Minibinder mutants against a CENP-V/GFA domain-containing protein

This site on a eukaryotic CENP-V/GFA domain-containing protein poses a problem of mixed chemistry. It consists mostly of loops, in which acidic and basic side chains lie beside aromatic and aliphatic ones. A binder has to cover nonpolar surface while accommodating charges that are costly to remove from water. Here the binder is a helical miniprotein of 90 residues. All structures and effects on binding come from computational prediction, and none is measured.

Target sequence: MTRRPMLLEGSCHCGRVSIRMESRAPYPFCICHCHADTKTAGAMNCNIRAQASSLVVKGEEHVRVYQAEYDGVPSSHKRHFCQHCASYLWAADERWPEWIYPFASCIDTPLPAVRPEDQRHIMTDYKLSHVSIPDDVPPSNRFPEYPVTSLEEWHRERGWYLG

Starting binder sequence: GLDEKPLKKLAEPKLRIIMELVYERMIKWFKKRGDKEGAERAEEYLERLEKAKGKKEIIELAKEFVDGLNDEQEKRFKKVLREHMFGMYQ

A model of the two together, with the target as the first chain:
């Protein structure tokens, strides 16, 4: 029988915005070192993939969107944050309309633990000089830029995909 | 040349959005460098993309566009394409 998705609840620091969504891939395993993420969310940040159709937002009027520009062209990657406390909350991208990517740090629901040896570190060419990747993260899980396997595949390989 | 294998794996709506973004980036890149002819060509391909019917035609347009680029331009195109195909959290 198909396992049920995990219900995730999250909030911004000031409490004006709360979010709720469902995820079949709730393990916070993928750490991005790109500067867009580290400047907007901090080092060792991690996003979760959740079902866009399940998203419920309370306090939506306080949500603003940031889109980085590359060569003067706005990215399709839309970072949603609380305008009052600057908490980064989730990303959406029209290239993947069925998904949203809540920021793991804003999720109040206890998330499954991920050991260092199971972590994936991406965009490591951009890693901040003072940040260390745990020694137990194998070289095969470290990517200068993008990996070749998806968030879903990572979960399925470990039997952790809720589907 | 352009490796079409990764593009064939994408659903058509997603491929279309990706290619629109790529052509927009190339247009701006050409303009910033003062390459008016390159910018005009990229604008033409963006228009042709809007009229393209199906994944096969979208991919053929991209291959044709790349075949007309010099080495520096092709390297830039491939870099921009890779950035749009492989989002951090796909």
């Amino acid at each position: 029988m198909t396992r049920r998705p995990m219900l995730l609840e999250g909030s911004c620091h000031c409490g004006r915005v709360s979010i709720r969504m469902e995820s079949r891939a709730p393990y916070p395993f993928c750490i991005c070192h790109c500067h867009a993420d580290t400047k907007t969310a901090g080092a060792m940040n991690c996003n979760i993939r959740a079902q866009a159709s399940s998203l419920v937002v309370k306090g939506e009027e306080h949500v603003r969107v940031y889109q980085a520009e590359y060569d003067g062209v706005p990215s399709s990657h839309k970072r949603h944050f609380c305008q009052h406390c600057a908490s980064y909350l989730w990303a959406a991208d029209e290239r993947w309309p069925e998904w949203i990517y809540p920021f793991a740090s804003c999720i109040d629901t206890p998330l499954p633990a991920v050991r260092p040896e199971d972590q994936r570190h991406i965009m490591t060419d951009y890693k901040l000089s003072h940040v260390s990747i745990p020694d137990d993260v194998p070289p095969s899980n470290r990517f200068p830029e993008y990996p070749v396997t998806s968030l879903e595949e990572w979960h399925r390989e470990r039997g952790w995909y809720l589907g | 040349g352009l490796d079409e294998k990764p593009l064939k794996k994408l659903a058509e709506p997603k491929l279309r959005i990706i290619m629109e973004l790529v052509y927009e980036r190339m247009i701006k890149w050409f303009k910033k460098r003062g390459d008016k002819e390159g910018a005009e060509r990229a604008e033409e391909y963006l228009e042709r993309l809007e009229k393209a019917k199906g994944k096969k035609e979208i991919i053929e347009l991209a291959k044709e566009f790349v075949d007309g680029l010099n080495d520096e331009q092709e390297k830039r195109f491939k870099k921009v394409l890779r950035e749009h195909m492989f989002g951090m959290y796909q």

At the start, binder helix 2 lies against two target loops, one bearing Y70, D71 and V73, the other E94, R95 and W96. Helix 5 and the binder's tail also reach target E145, Y146 and L151. Every mutation is in the binder, and each mutant is built from and compared with the incumbent, the best design so far.

1. E83Y puts an aromatic ring on helix 5, where the glutamate only grazes target R95 and Y146. The mutant is classified as affinity-reducing in the prediction, and the starting design stays. The tyrosine cannot be placed reliably, so contacts offer no explanation.

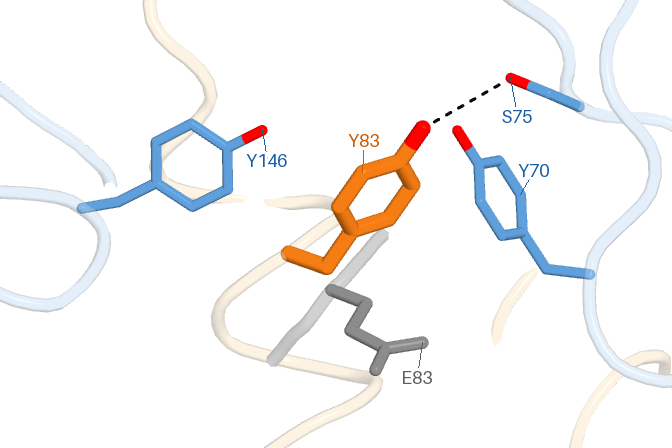
E83Y near target Y70, S75 and Y146, with the old side chain in gray, the new one in orange and target residues in blue. Dashes in these pictures mark polar contacts in a single prediction; only those that persist from model to model count as bonds in the text.

2. E24W and K28N on helix 2 come together with F86S on helix 5. Beforehand, E24 rests on target V73, K28 on target D71 and V73, and F86 on target Y146. With all three applied, predicted binding goes up sharply, and this mutant becomes the incumbent. W24 and S86 keep the same partners, while N28 leaves V73, stays against D71 and hydrogen-bonds to its backbone. Binder M88 loses its packing against target D37. A short amide suits an exposed loop backbone and may contribute, but the gain cannot be assigned to any one mutation.

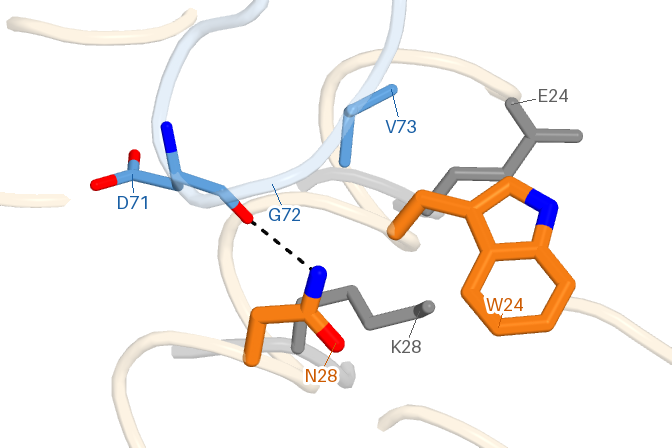
K28N and E24W with target D71, G72 and V73.

3. I17K introduces a charge on helix 2, where isoleucine lies against target E94 and R95. Of the two designs, the better predicted binder is the incumbent, so I17 stays. The lysine forms a salt bridge with E94 but no longer contacts R95. The ion pair probably fails to repay the lost nonpolar packing and the cost of partly desolvating a charge.

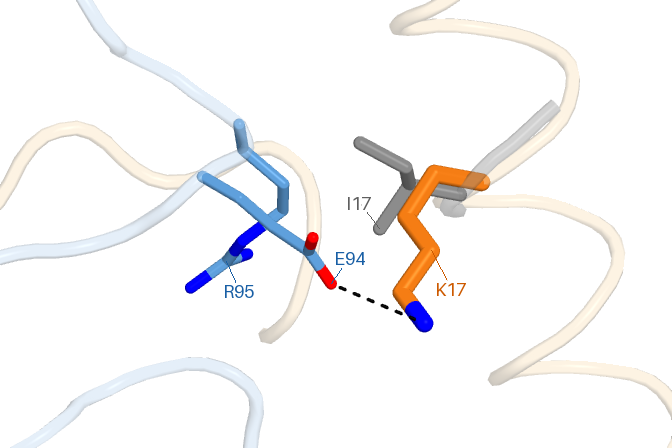
I17K with target E94 and R95.

4. W24K replaces the helix 2 tryptophan that leans on target V73. The mutant is predicted to outperform the incumbent, and K24 is carried forward. Lysine touches the same valine, so the contacts alone do not explain the gain. Its flexible methylene chain may fit this small nonpolar patch more easily than a rigid indole does.

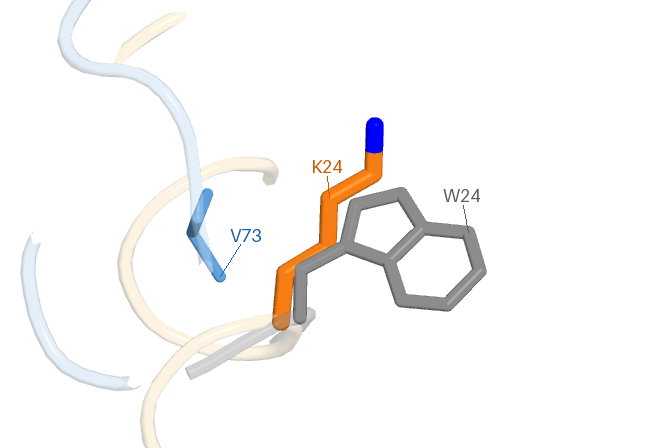
W24K beside target V73.

5. M88I places a branched side chain near the end of helix 5, where methionine only brushes target R120. The computed classification is affinity-neutral, and M88 is retained. Isoleucine settles against target C32, I122 and Y146. These added contacts bring no evident benefit, suggesting that the interface depends little on this side chain.

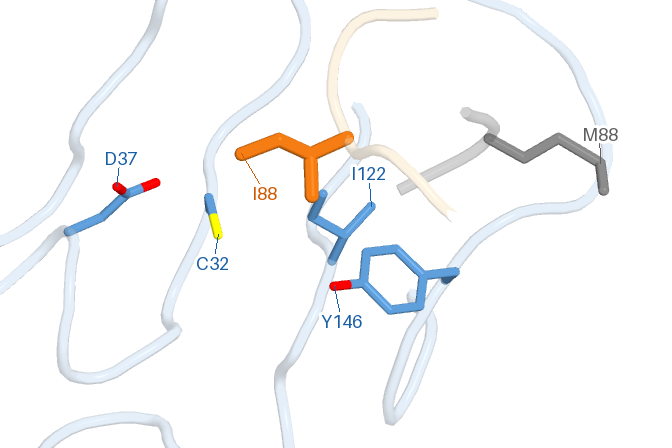
M88I with target C32, D37, I122 and Y146, the old binder superimposed on the new pose.

6. K14T shortens a helix 2 residue that lies across target R95 and W96. With this mutation, modelled binding goes up, and the mutant takes over as incumbent. Threonine keeps both contacts and adds a hydrogen bond to the backbone of R95. That bond is a likely source of the gain, as is the removal of a positive charge from beside the arginine.

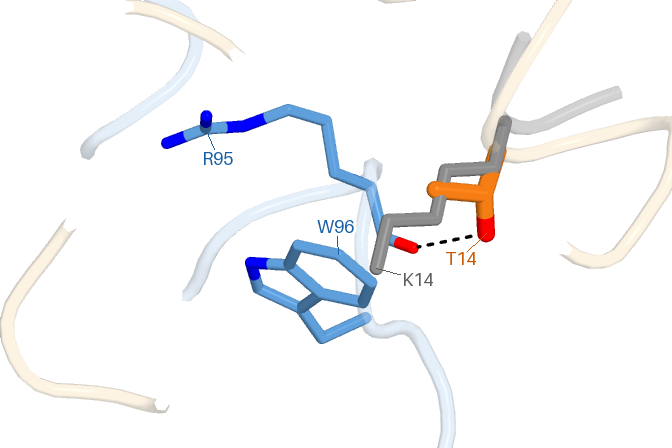
K14T with target R95 and W96.

7. R25E reverses a charge on helix 2, where arginine packs against target Y70, D71 and V73 and forms a salt bridge with D71. Between mutant and incumbent, the better predicted binder is the incumbent by a wide margin. Glutamate still reaches Y70 and V73, but its carboxylate now sits close to that of D71. Turning an attraction into a repulsion within a packed region probably accounts for the large loss.

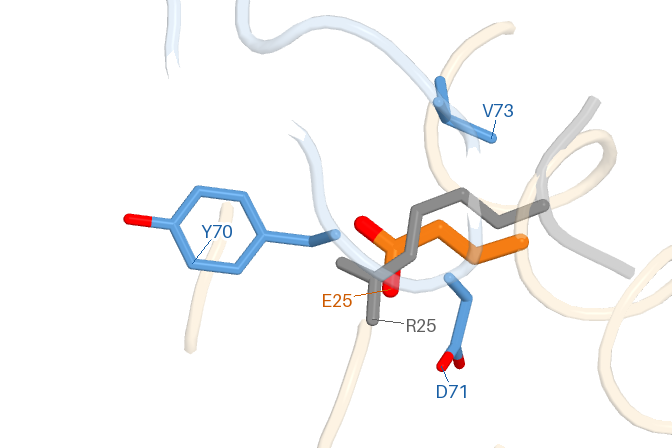
R25E with target Y70, D71 and V73.

8. R82E reverses a charge on helix 5, where arginine forms a salt bridge with target E145. In the prediction the mutant performs like the incumbent, which is kept. E82 lies near the like-charged E145 and rests on target Y146, while binder Y89 loses contact with target H77. The original ion pair may be well screened by water, or the contact with Y146 may offset its loss.

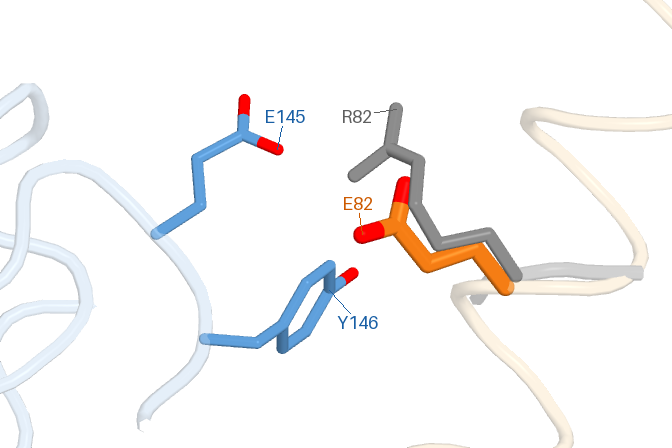
R82E with target E145 and Y146.

9. L10P alters a binder loop residue that rests against target W96. The mutant is classed as neutral for predicted affinity, and L10 stays. Proline makes no persistent contact with the target, which suggests that the leucine's contact is peripheral and that the loop tolerates a more constrained backbone.

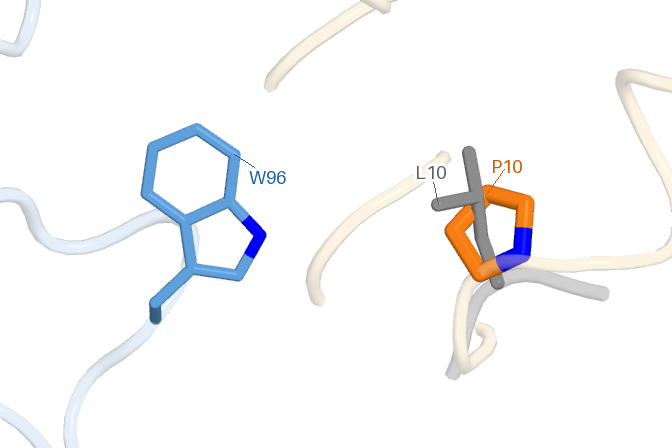
L10P near target W96.

10. R25S puts a small hydroxyl side chain in place of the helix 2 arginine that spans target Y70, D71 and V73 and pairs with the aspartate. If it is applied, binding is expected to go down, so R25 remains. Serine hydrogen-bonds to the backbone of Y70 and touches D71, but the salt bridge is gone. The binder also shifts, bringing its L21 onto target V73 and its E83 against target Y70, near the like charge of D71. Together with R25E, this suggests that losing the arginine is costly in itself and that an acid adds a further penalty.

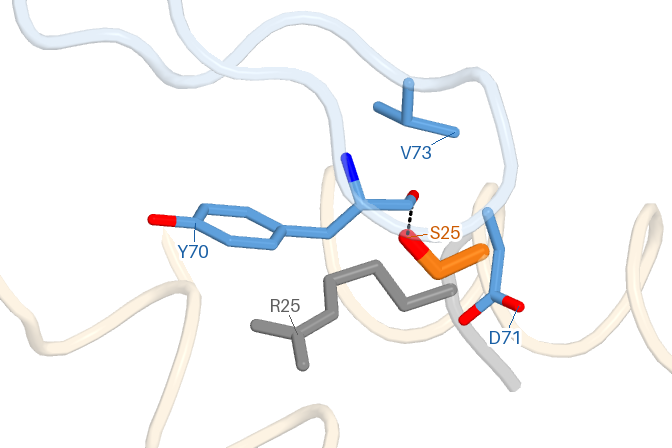
R25S with target Y70, D71 and V73.

11. L10F and T14Y add aromatic rings to the binder loop and helix 2. In the incumbent, both residues touch target W96, and T14 also lies against target R95 and bonds to its backbone. Of the two designs, the incumbent is predicted to bind far better and is retained. F10 only skims W96, while Y14 contacts target R95 and P97, losing both W96 and the hydrogen bond. The rings may be too bulky to sit closely against this loop, although their separate effects are unknown.

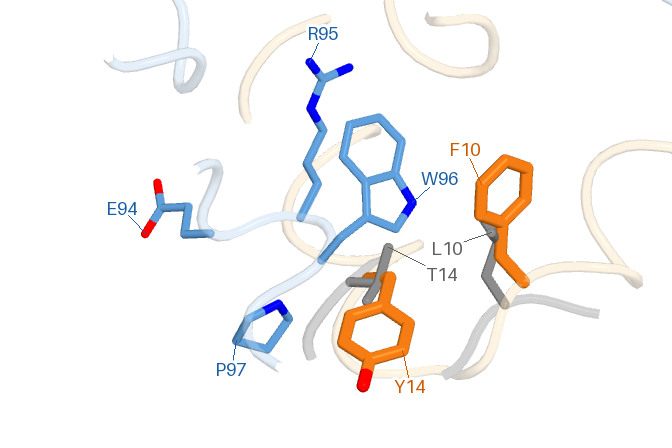
T14Y and L10F with target E94, R95, W96 and P97.

12. M88T puts a small polar residue on helix 5, where methionine now makes only glancing contact with target D37, I122 and L151. The mutant's computed binding matches the incumbent's, and it is not adopted. T88 touches I122 and hydrogen-bonds through its backbone to target R120. Binder Q90 gains a hydrogen bond to target Y101, while binder Y89 loses contact with target H77. As with M88I, this end of the binder seems able to exchange contacts with little net effect.

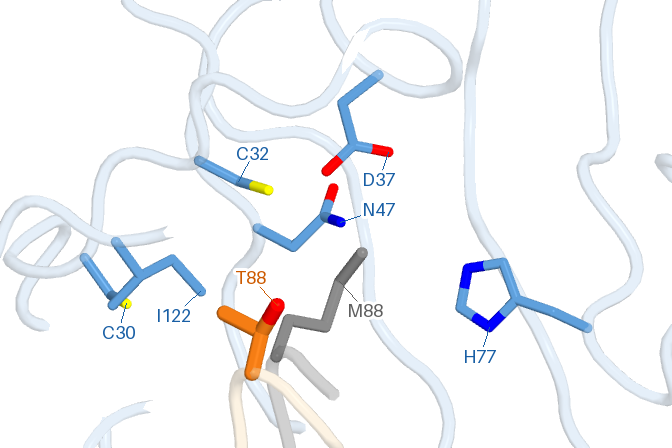
M88T with target C30, C32, D37, N47, H77 and I122.

13. E37K on helix 3 is paired with H84E on helix 5. E37 has no lasting target contact, and H84 hydrogen-bonds through its backbone to target R95. The predicted classification is affinity-enhancing, and both mutations are carried forward. E84 keeps the backbone bond and adds a salt bridge to R95, while K37 remains off the interface. Binder Y89 loses its packing against target H77 and Y101. The salt bridge is a plausible reason for the gain, but this mutant does not separate it from an indirect effect of K37.

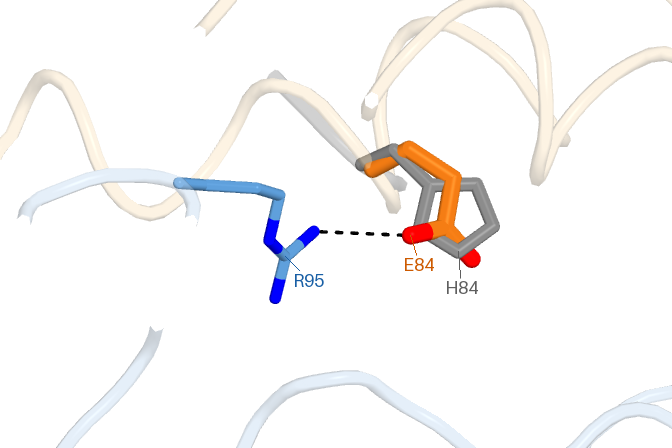
H84E beside target R95.

14. I18Q places an amide on helix 2, where isoleucine sits against target R95 and W96. With glutamine there, predicted binding falls, and I18 is kept. The new side chain hardly reaches either residue. A branched hydrocarbon is probably a better cover for the indole and the aliphatic stem of the arginine.

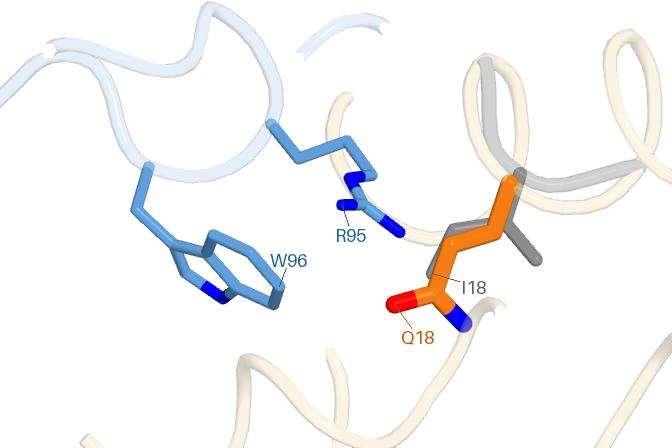
I18Q with target R95 and W96.

15. L21K on helix 2 is combined with S86L and Y89R on helix 5. L21 lightly brushes target V73, P74, S76 and R95, and S86 rests on target Y146. Y89 lies against target P147 and V148 and shares a backbone-to-backbone hydrogen bond with target L151. Of the two designs, the prediction favors the incumbent, which stays. In a shifted pose, K21 bonds to the backbone of P74, binder L86 and M88 both touch Y146, and binder T14 loses target W96. R89 leaves the tyrosine's partners to touch target Y70 and hydrogen-bond to target S75, close to the positive R95. Repulsion and lost packing could both matter, but no single mutation can be blamed.

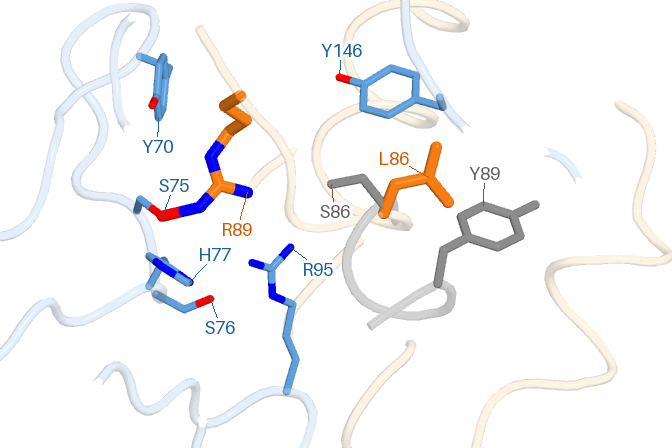
Y89R and S86L with target Y70, S75, S76, H77, R95 and Y146, the old binder superimposed on the new pose.

16. K24M removes the charge from the helix 2 side chain that contacts target V73. The mutant is modelled to bind about as well as the incumbent, so K24 stays. Methionine makes the same contact. Taken with W24K, this suggests that a flexible, unbranched chain matters more here than a positive charge.

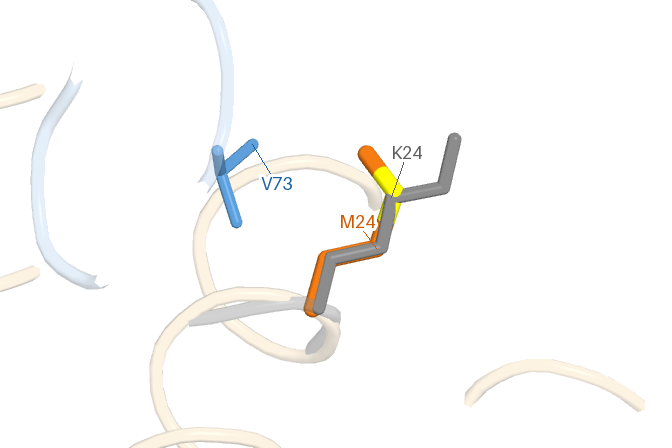
K24M beside target V73.

17. E84R reverses the charge of the helix 5 residue that holds target R95 by a salt bridge and a backbone hydrogen bond. The mutant is classified as lowering predicted affinity, and E84 is retained. The backbone bond survives, but two arginines now lie close together. This single mutation supports a preference for acid over base at position 84, though it does not establish how much H84E contributes without E37K.

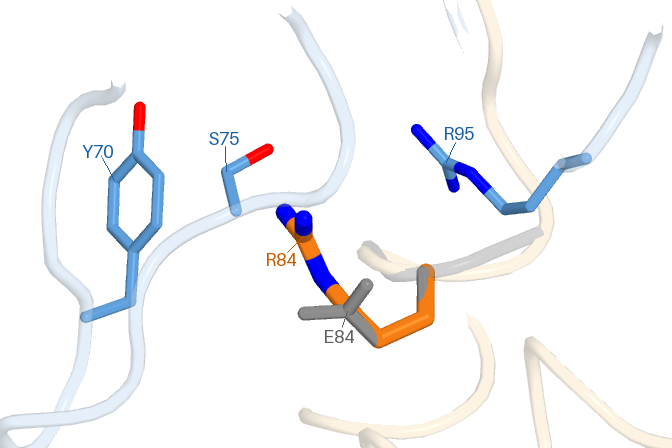
E84R with target Y70, S75 and R95.

The best design overall is mutant 13, which differs from the start by K14T, E24K, K28N, E37K, H84E and F86S. It is predicted to bind far better than the starting design, and its interface is modelled with confidence.

Final binder sequence: GLDEKPLKKLAEPTLRIIMELVYKRMINWFKKRGDKKGAERAEEYLERLEKAKGKKEIIELAKEFVDGLNDEQEKRFKKVLREEMSGMYQ

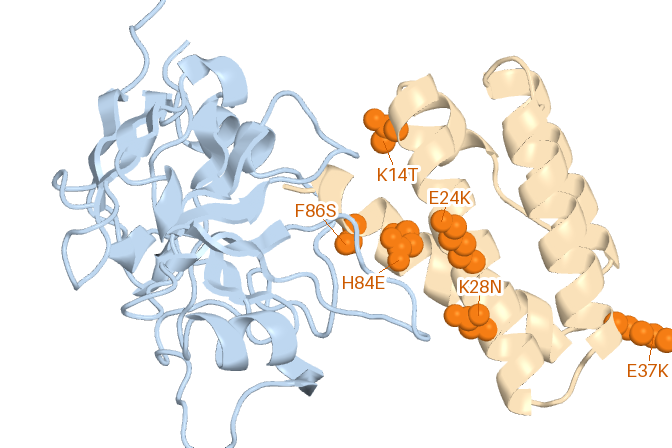
The final complex, with the target in pale blue, the binder in pale orange and side chains that differ from the start as orange spheres.

The predictions favor a binder that grips both target loops beneath helix 2. At the loop bearing target D71, the clearest preference is for arginine at binder position 25, which supplies both packing and a salt bridge. Lysine or methionine at position 24 suits target V73 better than tryptophan does. Binder N28 and R76 also engage D71, though neither is tested alone.

Around target R95 and W96, the predictions favor threonine at binder position 14, where it can bond to the loop backbone, hydrophobic isoleucines at 17 and 18, and glutamate at 84 opposite the arginine. In the final model, binder S86 and Y89 extend the interface along target Y146 to L151, but their individual worth is unresolved. Binder positions 10, 82 and 88 tolerate the single substitutions tried, so a contact gained or lost there need not change predicted affinity.

The changes to avoid, on these predictions, are an acid or a short side chain at binder position 25, a base at 84, polar replacements at 17 or 18, tyrosine at 83, aromatic rings at 10 and 14 together, and the combination of L21K, S86L and Y89R. On helix 2, new polar bonds are favored mainly when the surrounding packing is preserved.